Target, flavodoxin-like domain-containing protein from Thermodesulfobacteriota: MDLYYFSYTGTSKEIALALARRFNAIPKEIKTYSFPYSFWLLLSFIPGFEIRANFEPPQSPYGVLVFPKWTFNCPPVTYFLKKISFEKLILIITYGGWREIPYGEYYKKLASKNCKEVEVIYIKRKLWERKKELSLLEIERNIKEVLNQFK

Starting antibody Fv, with VH and VL each numbered sequentially: VH: QVQLVQSGAEVKKPGSSVKVSCKASGGTDDNFYISWVRQAPGQGLEYLGEVYMKKGSSNYNKKFKGRVTITADKSTSTAYMELSSLRSEDTAVYYCAREDYENGIPTGGFDYWGQGTMVTVSS VL: DVVMTQSPLSLPVTLGQPASISCRSSQSLLPLLLFFQLNWFQQRPGQSPRRLIYKATTRDSGVPDRFSGSGSGTDFTLKISRVEAEDVGVYYCMQNLHIPPTFGQGTKLEIK

Modelled complex:
């Protein structure tokens, strides 16, 4: 299982590192430019827009990607998902506001161009902050259910 | 042509509930929100909440938290808004309006509106 | 909640003269890509609201070209270059960037 993350404020990274310990996986960061928050916010309004990113190549047919919901687009993640393929990919989307489901449906559709099966898990940032251990156990259970469909 | 058709006017007693329907027709997909907005007599517009027709997920204005429930029936392309514990100040025309999405973004906010449903709360 | 403040609230206008309606947000709606977050609506007496302008400046289909929208940041304007009798009604601005969406108080346009 390849475990990737992209994070700006740290919540997605925190979840990814916790999952890496639970699954004995090496977390793989998606790295990109150090733009100020206001530039990322501006770019987040442009759906489909890519920003070049660096990442370790996949080494497994199964992937997990943890990343944040931005307004309409997370450009480094858009770049990443156009460049990789998996037999099974789980998207874990961290969010704070509204409209996470259209965002996740967009990325599910995008990832499905290169991946045979894509599933989406949504994690509200405030719920993670309040109940980290319960949230982590629930995420772990969902990952095991999805991946155990394949031997 | 997209059309939003709402259920008829209602007269309710304080403490009861009302459920207003909004049927969407003439569209090409279910990739849109139905939002609910109300207008008390002689007053402005007030947002209540929304539902995503494709998945039935809802968001609510905190002002109405606990009293409003907004749902979707994808098979009939119909959204519902239920307001409970009615008070006289809930007397208003209730509108539904569409916000269409394409590739995860809105293509135009509230481009179509229903005809409105008058809800009168009186003893 | 973001407060949308319209000015004036009552706008009597002589037929054929220009009209201008101002809308100010209590928080920035950010420049450039936030145009789709500010809309203008017209509500004729006894009717549902009708969208006139979306994305701050884009006229909706079937809206006469005498209507135009402008502005950015916190300040937005709806202009009618030559008011006609059919323009009577209440005009609302709405922001949809900040949760929840919020409307201005409305501007009642009347013919003198």
């Amino acid at each position: 299982m390849d475990l990737y993350y992209f994070s700006y404020t740290g919540t997605s990274k925190e979840i990814a590192l916790a999952l890496a310990r639970r699954f004995n996986a090496i977390p793989k960061e998606i790295k990109t430019y150090s733009f100020p928050y206001s530039f990322w916010l501006l770019l987040s309004f442009i759906p489909g827009f890519e920003i070049r990113a660096n990442f370790e190549p996949p080494q497994s047919p199964y992937g997990v990607l943890v990343f944040p919901k931005w307004t309409f687009n997370c450009p480094p993640v858009t770049y990443f998902l156009k460049k990789i393929s998996f037999e099974k990919l789980i998207l874990i989307i961290t969010y704070g506001g509204w409209r996470e489901i259209p965002y996740g449906e967009y990325y599910k559709k995008l990832a499905s161009k290169n991946c045979k099966e894509v599933e989406v898990i949504y994690i509200k940032r405030k719920l993670w902050e309040r109940k980290k251990e319960l949230s982590l156990l629930e995420i772990e259970r969902n990952i095991k259910e999805v991946l155990n469909q394949f031997k | 042509q997209v059309q939003l058709v709402q259920s008829g006017a209602e007269v309710k007693k304080p403490g009861s509930s009302v459920k207003v329907s909004c049927k969407a027709s003439g569209g090409t997909d279910d990739n849109f929100y139905i939002s609910w907005v109300r207008q008390a007599p002689g007053q402005g517009l007030e947002y209540l909440g929304e539902v995503y027709m494709k998945k039935g997920s809802s968001n609510y204005n905190k002002k109405f938290k606990g009293r409003v429930t907004i749902t979707a029936d994808k098979s009939t392309s119909t959204a519902y808004m239920e307001l409970s514990s009615l008070r006289s100040e809930d007397t208003a025309v209730y509108y539904c309006a569409r916000e269409d999405y394409e590739n995860g973004i809105p293509t135009g906010g509230f481009d179509y509106w229903g005809q409105g449903t008058m809800v009168t709360v009186s003893s | 909640d973001v407060v949308m403040t319209q000015s004036p609230l009552s706008l009597p206008v002589t037929l054929g003269q220009p009209a201008s309606i101002s809308c100010r947000s209590s928080q920035s709606l950010l420049p450039l890509l936030l145009f789709f977050q500010l809309n203008w609506f017209q509500q004729r007496p006894g009717q549902s609201p009708r969208r006139l302008i979306y994305k701050a400046t884009t006229r909706d289909s079937g809206v006469p070209d005498r209507f135009s929208g402008s502005g950015s940041g916190t300040d937005f304007t709806l202009k009618i270059s030559r008011v006609e009798a059919e323009d009577v009604g209440v005009y609302y601005c709405m922001q949809n960037l900040h949760i929840p969406p919020t409307f201005g108080q409305g501007t009642k346009l009347e013919i003198k």

None of these binders has been made or assayed, and all structures and binding effects are computed predictions.

## Candidate 1

The replacement set VH Asn59Val/Glu99Tyr is predicted to bind far less well than the template, meaning the best design so far, here the starting Fv. In the template, VH Asn59 of CDR-H2 lies against target Trp98, and VH Glu99 of CDR-H3 forms a salt bridge with target Arg99. The candidate cannot be placed reliably on the target, so its contacts are unknown. Removing a negative charge beside the arginine is a plausible cause, although the valine may also contribute. Neither replacement is kept.

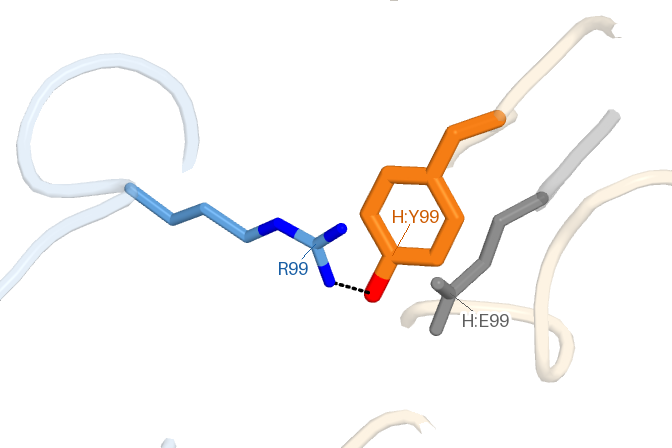
VH Glu99Tyr beside target Arg99, with the old side chain in gray, the new one in orange and the target in blue. The close-ups each come from a single predicted structure, whose polar contacts are dashed; the text goes by what most predictions agree on, which may be fewer bonds.

## Candidate 2

Predicted affinity after VL Asn96Asp is essentially unchanged. The CDR-L3 asparagine only grazes target Arg99, whereas the aspartate forms a salt bridge with it. Elsewhere, VL Leu33 loses its contact with target Phe45. The gain and loss may cancel, or another carboxylate may add little to an arginine already paired with VH Glu50 and Glu99. The template retains asparagine.

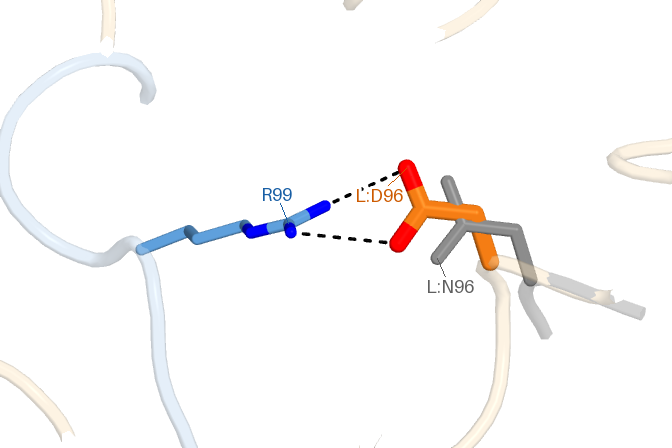
VL Asn96Asp with target Arg99.

## Candidate 3

The binder is altered by VH Tyr52Met, and its modelled grip on the target stays about as it was. The CDR-H2 tyrosine rests on the helical target residues Ile101 and Pro102, while methionine reaches only Ile101. The salt bridge from VH Lys55 to target Glu105 also disappears, as does the contact of VL Pro101 with target Trp98. A flexible nonpolar side chain appears adequate here, though the contacts do not explain why these losses cost so little. Tyrosine is retained.

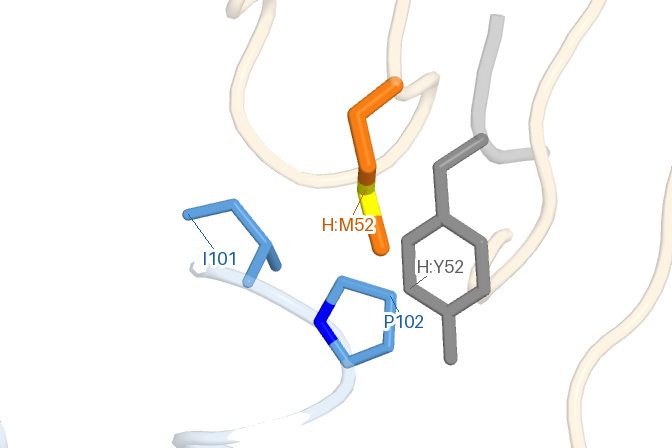
VH Tyr52Met with target Ile101 and Pro102.

## Candidate 4

In this binder, VH Glu99Tyr/Ile105Glu reduces predicted binding. Both positions belong to CDR-H3, where the template pairs Glu99 with target Arg99 and sets Ile105 against target Pro47. No dependable binding mode emerges for the candidate. It both removes a charge partner of the arginine and puts a carboxylate where a nonpolar contact was, and either could be unfavorable. Since candidate 1 shares VH Glu99Tyr, suspicion falls on the tyrosine, but neither candidate isolates it. The pair is discarded.

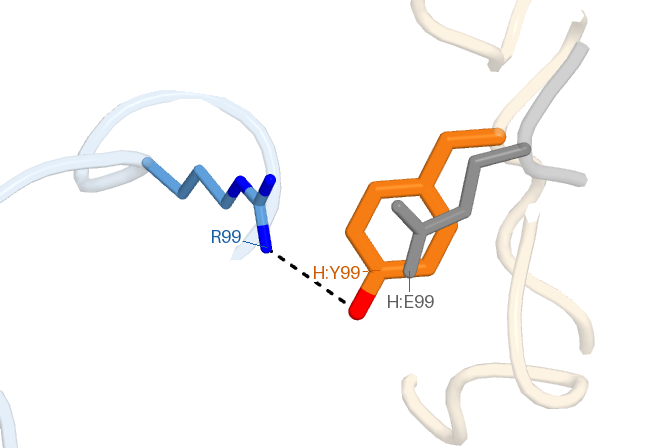
VH Glu99Tyr in candidate 4, with target Arg99.

## Candidate 5

Relative to the template, VH Glu50Arg/Gly104Val makes the computed interaction much weaker. VH Glu50 of CDR-H2 normally touches target Trp98 and forms a salt bridge with target Arg99, while VH Gly104 of CDR-H3 brushes target Phe72, Pro102 and Tyr106. The new complex is too uncertain to interpret. By inference, an arginine at VH 50 would face a like charge, and a branched valine could crowd a space that suits glycine. The template stands.

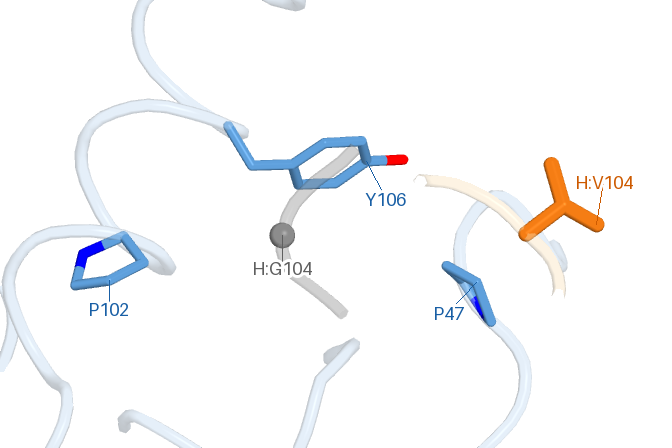
VH Gly104Val, superimposed on the earlier design's pose, with target Pro47, Pro102 and Tyr106.

## Candidate 6

Checked in silico, VH Gly104Ile/VL Pro100Trp looks like a severe downgrade. The template's glycine sits at the edge of target Phe72, Pro102 and Tyr106, and its CDR-L3 proline lies against target Trp98. No trustworthy contacts can be assigned after the change. Both replacements add considerable bulk and remove a residue with unusual backbone preferences, so crowding or altered loop shape could be responsible at either site. Neither is carried forward.

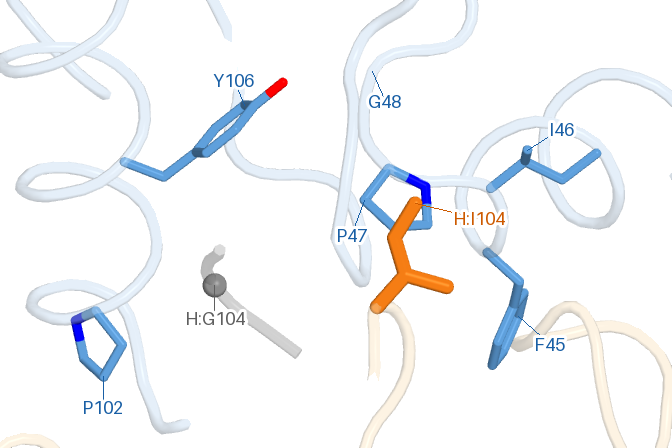
VH Gly104Ile, superimposed on the earlier design's pose, with target Phe45, Ile46, Pro47, Gly48, Pro102 and Tyr106.

## Candidate 7

The single replacement VH Glu99Asp outperforms the template in predicted binding. Aspartate keeps the salt bridge that glutamate makes with target Arg99, using a side chain shorter by one methylene group. The charge pairing thus survives a change in reach, but the contacts do not account for the gain. This candidate becomes the template.

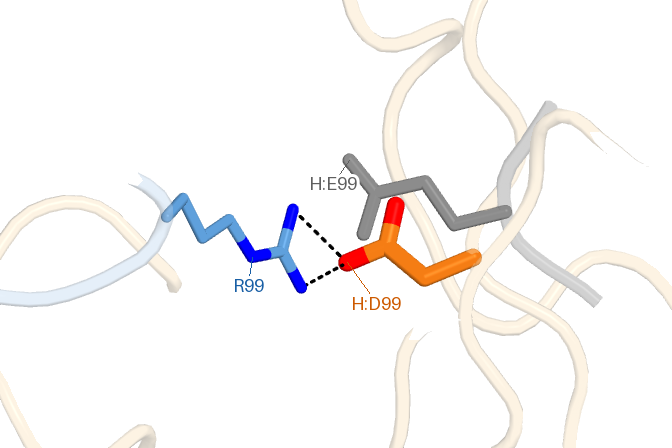
VH Glu99Asp with target Arg99.

## Candidate 8

Predicted affinity after VH Glu50Tyr is sharply reduced. The glutamate lies against target Trp98 and Arg99 and forms a salt bridge with the latter, whereas the tyrosine variant has no well-defined position on the target. An aromatic ring can in principle stack with tryptophan or arginine, but here it apparently cannot substitute for the smaller, charged group. Together with candidate 5, this suggests that VH 50 needs its acid, and glutamate stays.

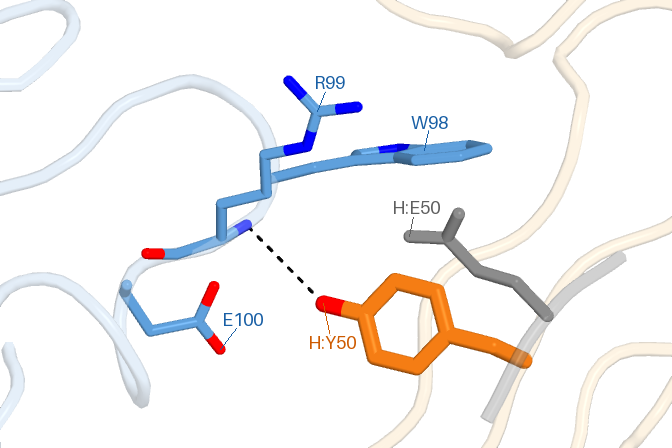
VH Glu50Tyr with target Trp98, Arg99 and Glu100.

## Candidate 9

The binder is altered by VH Tyr33Asn/VL Pro100Val, and its modelled grip loosens greatly. In the template, VH Tyr33 of CDR-H1 covers target Arg99 and Pro102, while VL Pro100 now makes only marginal contact with target Trp98. The candidate's placement is unresolved. A small, polar asparagine probably cannot supply the broad surface of the ring. However, candidate 6 also loses VL Pro100 and fares poorly, so the proline may matter too. Both original residues remain.

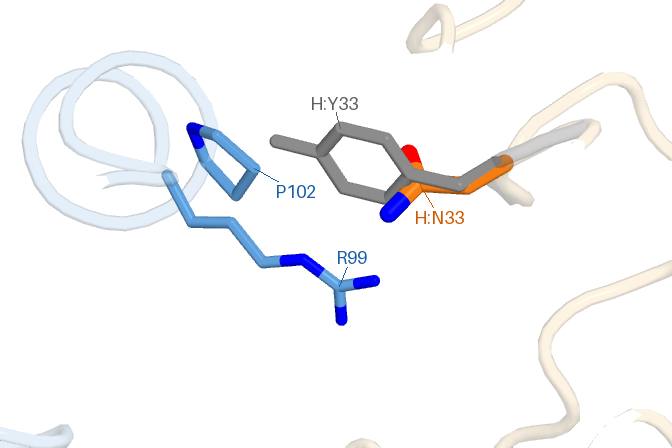
VH Tyr33Asn, superimposed on the earlier design's pose, with target Arg99 and Pro102.

## Candidate 10

In this binder, VL Pro31Phe strongly reduces predicted binding. The CDR-L1 proline has no persistent contact with the target, and the variant yields no reliable complex, so no lost contact of this residue explains the result. Proline restricts the backbone and may hold the neighboring nonpolar residues in place, or phenylalanine may simply be too large. The replacement is dropped.

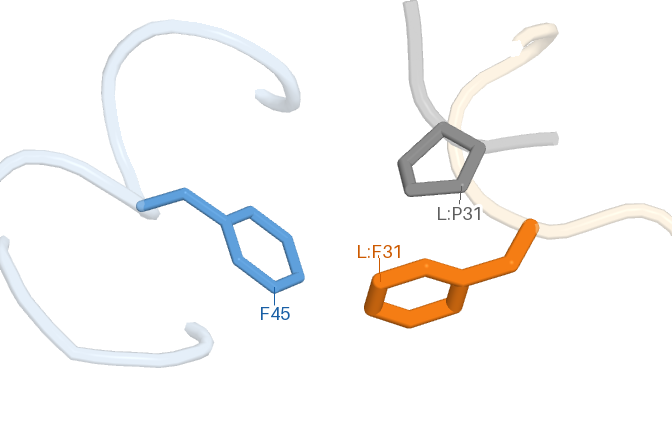
VL Pro31Phe with target Phe45.

## Candidate 11

Relative to the template, VH Ile105Ala/VL Leu33Ala makes the computed interaction stronger. In CDR-H3, the isoleucine's contact with target Pro47 gives way to an alanine contact with target Phe72. In CDR-L1, the leucine touches target Leu42 but the alanine has no consistent partner, and VL Leu34 loses its contact with target Phe45. Smaller side chains may let the loops settle more comfortably on this nonpolar surface, although the contacts show no obvious gain and neither replacement can be credited alone. Both enter the template, joining VH Asp99.

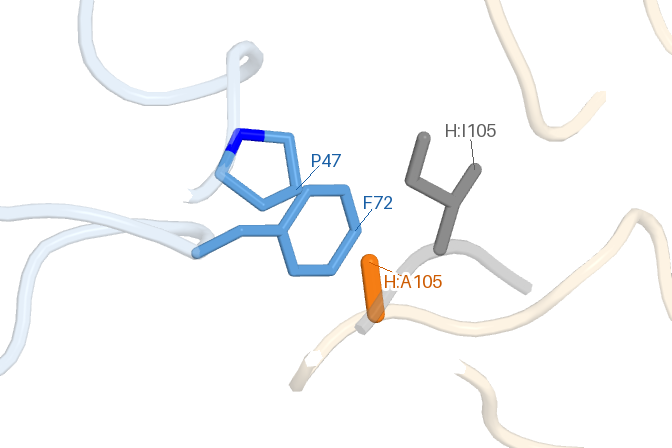
VH Ile105Ala with target Pro47 and Phe72.

## Candidate 12

Checked in silico, VL Pro31Glu looks like a major downgrade. In the current template the proline rests against target Leu42, and glutamate holds no lasting contact. A charge is poorly suited to that nonpolar neighbor. Yet phenylalanine is also disfavored here, in a template where the proline has no stable contact, so a role in shaping CDR-L1 better fits both results. Proline is retained.

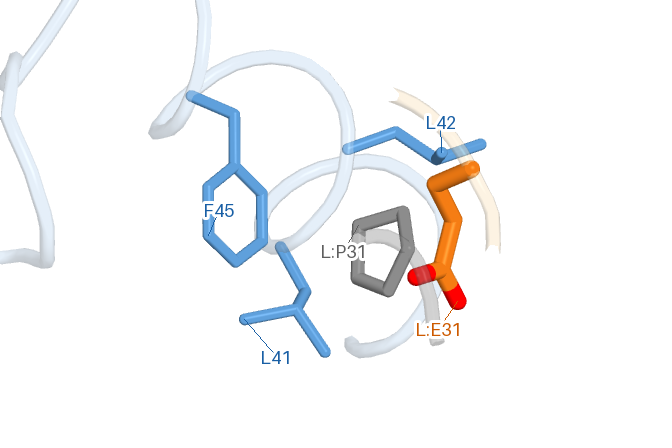
VL Pro31Glu with target Leu41, Leu42 and Phe45.

## Candidate 13

The replacement VH Asp99Glu, which restores the starting residue, outperforms the template in predicted binding. Both acids form the salt bridge with target Arg99, but with glutamate VH Ala105 gains a contact with target Pro47. The preference is the opposite of that in candidate 7, and the two backgrounds differ only by the alanines of candidate 11. The preferred length of the acid may therefore depend on how the surrounding loops sit. Glutamate is carried forward with both alanines.

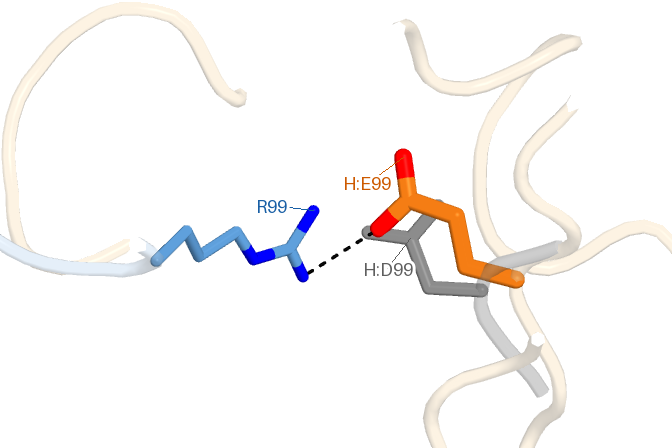
VH Asp99Glu with target Arg99.

## Candidate 14

Predicted affinity after VH Tyr101Phe is reduced. Either ring at this CDR-H3 position lies against target Arg99 and Pro102, but only tyrosine makes a hydrogen bond to the arginine. A new contact between VH Asn103 and target Tyr106 does not make up the difference. Because the replacement removes only the hydroxyl, the lost hydrogen bond is the likely cause. The template keeps tyrosine.

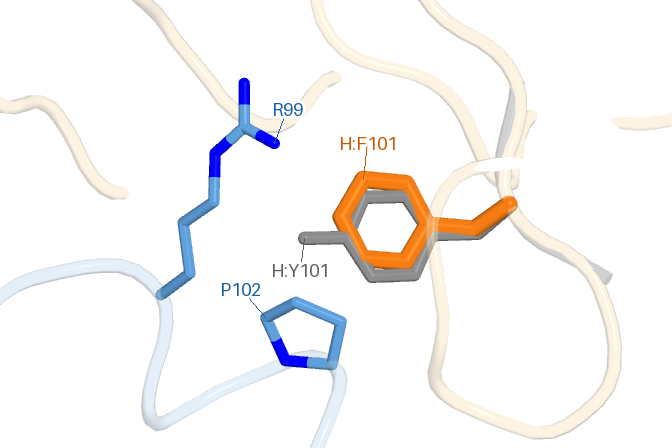
VH Tyr101Phe with target Arg99 and Pro102.

## Candidate 15

The binder is altered by VL Leu29Tyr, and its modelled grip loosens. Neither residue at this CDR-L1 position engages the target consistently, but contacts shift elsewhere. VH Asn103 meets target Tyr106, VL Ala33 meets target Phe45, and VL Asn96 gains a hydrogen bond to target Arg99. Meanwhile, VH Tyr101 no longer lies closely against target Arg99, and VL Phe35 leaves target Leu42. The larger residue seems to act indirectly, exchanging useful contacts for less valuable ones. It is not adopted.

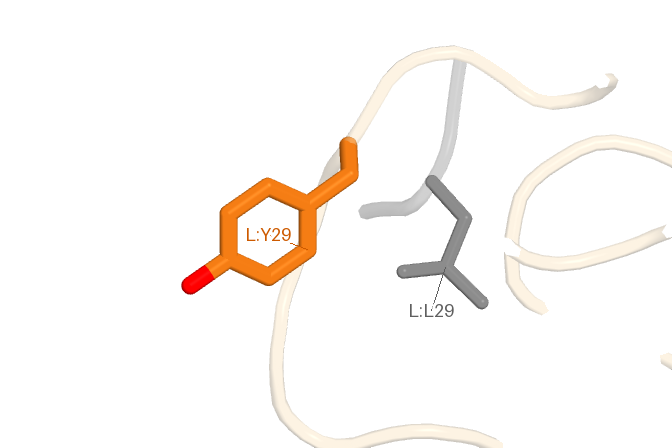
VL Leu29Tyr, with the old binder superimposed on the new pose and no target residue near enough to draw.

## Final design

The best design overall is candidate 13: VH: QVQLVQSGAEVKKPGSSVKVSCKASGGTDDNFYISWVRQAPGQGLEYLGEVYMKKGSSNYNKKFKGRVTITADKSTSTAYMELSSLRSEDTAVYYCAREDYENGAPTGGFDYWGQGTMVTVSS VL: DVVMTQSPLSLPVTLGQPASISCRSSQSLLPLALFFQLNWFQQRPGQSPRRLIYKATTRDSGVPDRFSGSGSGTDFTLKISRVEAEDVGVYYCMQNLHIPPTFGQGTKLEIK

It differs from the starting Fv only by VH Ile105Ala/VL Leu33Ala, since VH 99 has returned to glutamate. It is predicted to bind far better than the start, and its interface is modelled with confidence.

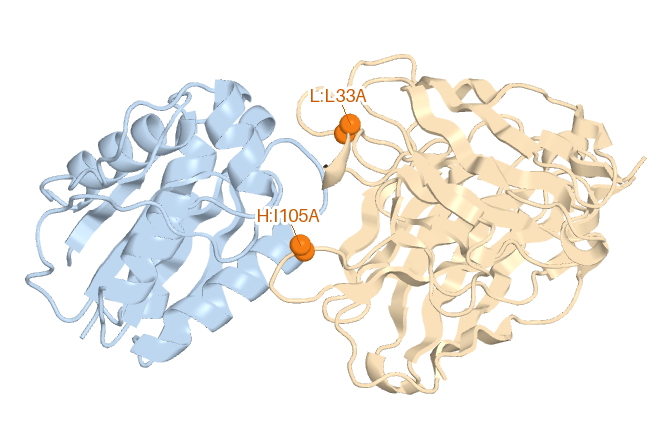
The final complex, with the target in pale blue, the binder in pale orange and the side chains that differ from the start as orange spheres.

## What the predictions favor

The predictions favor acidic and aromatic side chains around target Arg99. VH Glu50 and an acid at VH 99 supply salt bridges, with glutamate preferred at 99 in the final background. VH Tyr33 and Tyr101 cover target Arg99 and Pro102, and the hydroxyl of VH Tyr101 appears worth keeping. The adjacent target Trp98 is met by framework VH Tyr47, by VH Glu50 and Asn59, and by VL Ile99 and Pro101.

The remaining contacts are largely nonpolar. VH Ala105 and Pro106 together cover target Pro47 and Phe72, while VL Leu32, Phe35 and Leu97 cover target Leu42 and Phe45. Alanines at VH 105 and VL 33 are favored as a pair. VH Tyr52 and Lys55 lie along the target helix bearing Ile101, where methionine is tolerated at VH 52.

The predictions disfavor replacing the acids at VH 50 or 99 with aromatic or basic residues, replacing VL Pro31, and putting tyrosine at VL 29. Bulk at VH Gly104 and loss of VH Tyr33 or VL Pro100 are also best avoided, although that evidence, like that for tyrosine at VH 99 and arginine at VH 50, comes only from paired replacements. A further acid at VL 96 brings no predicted benefit.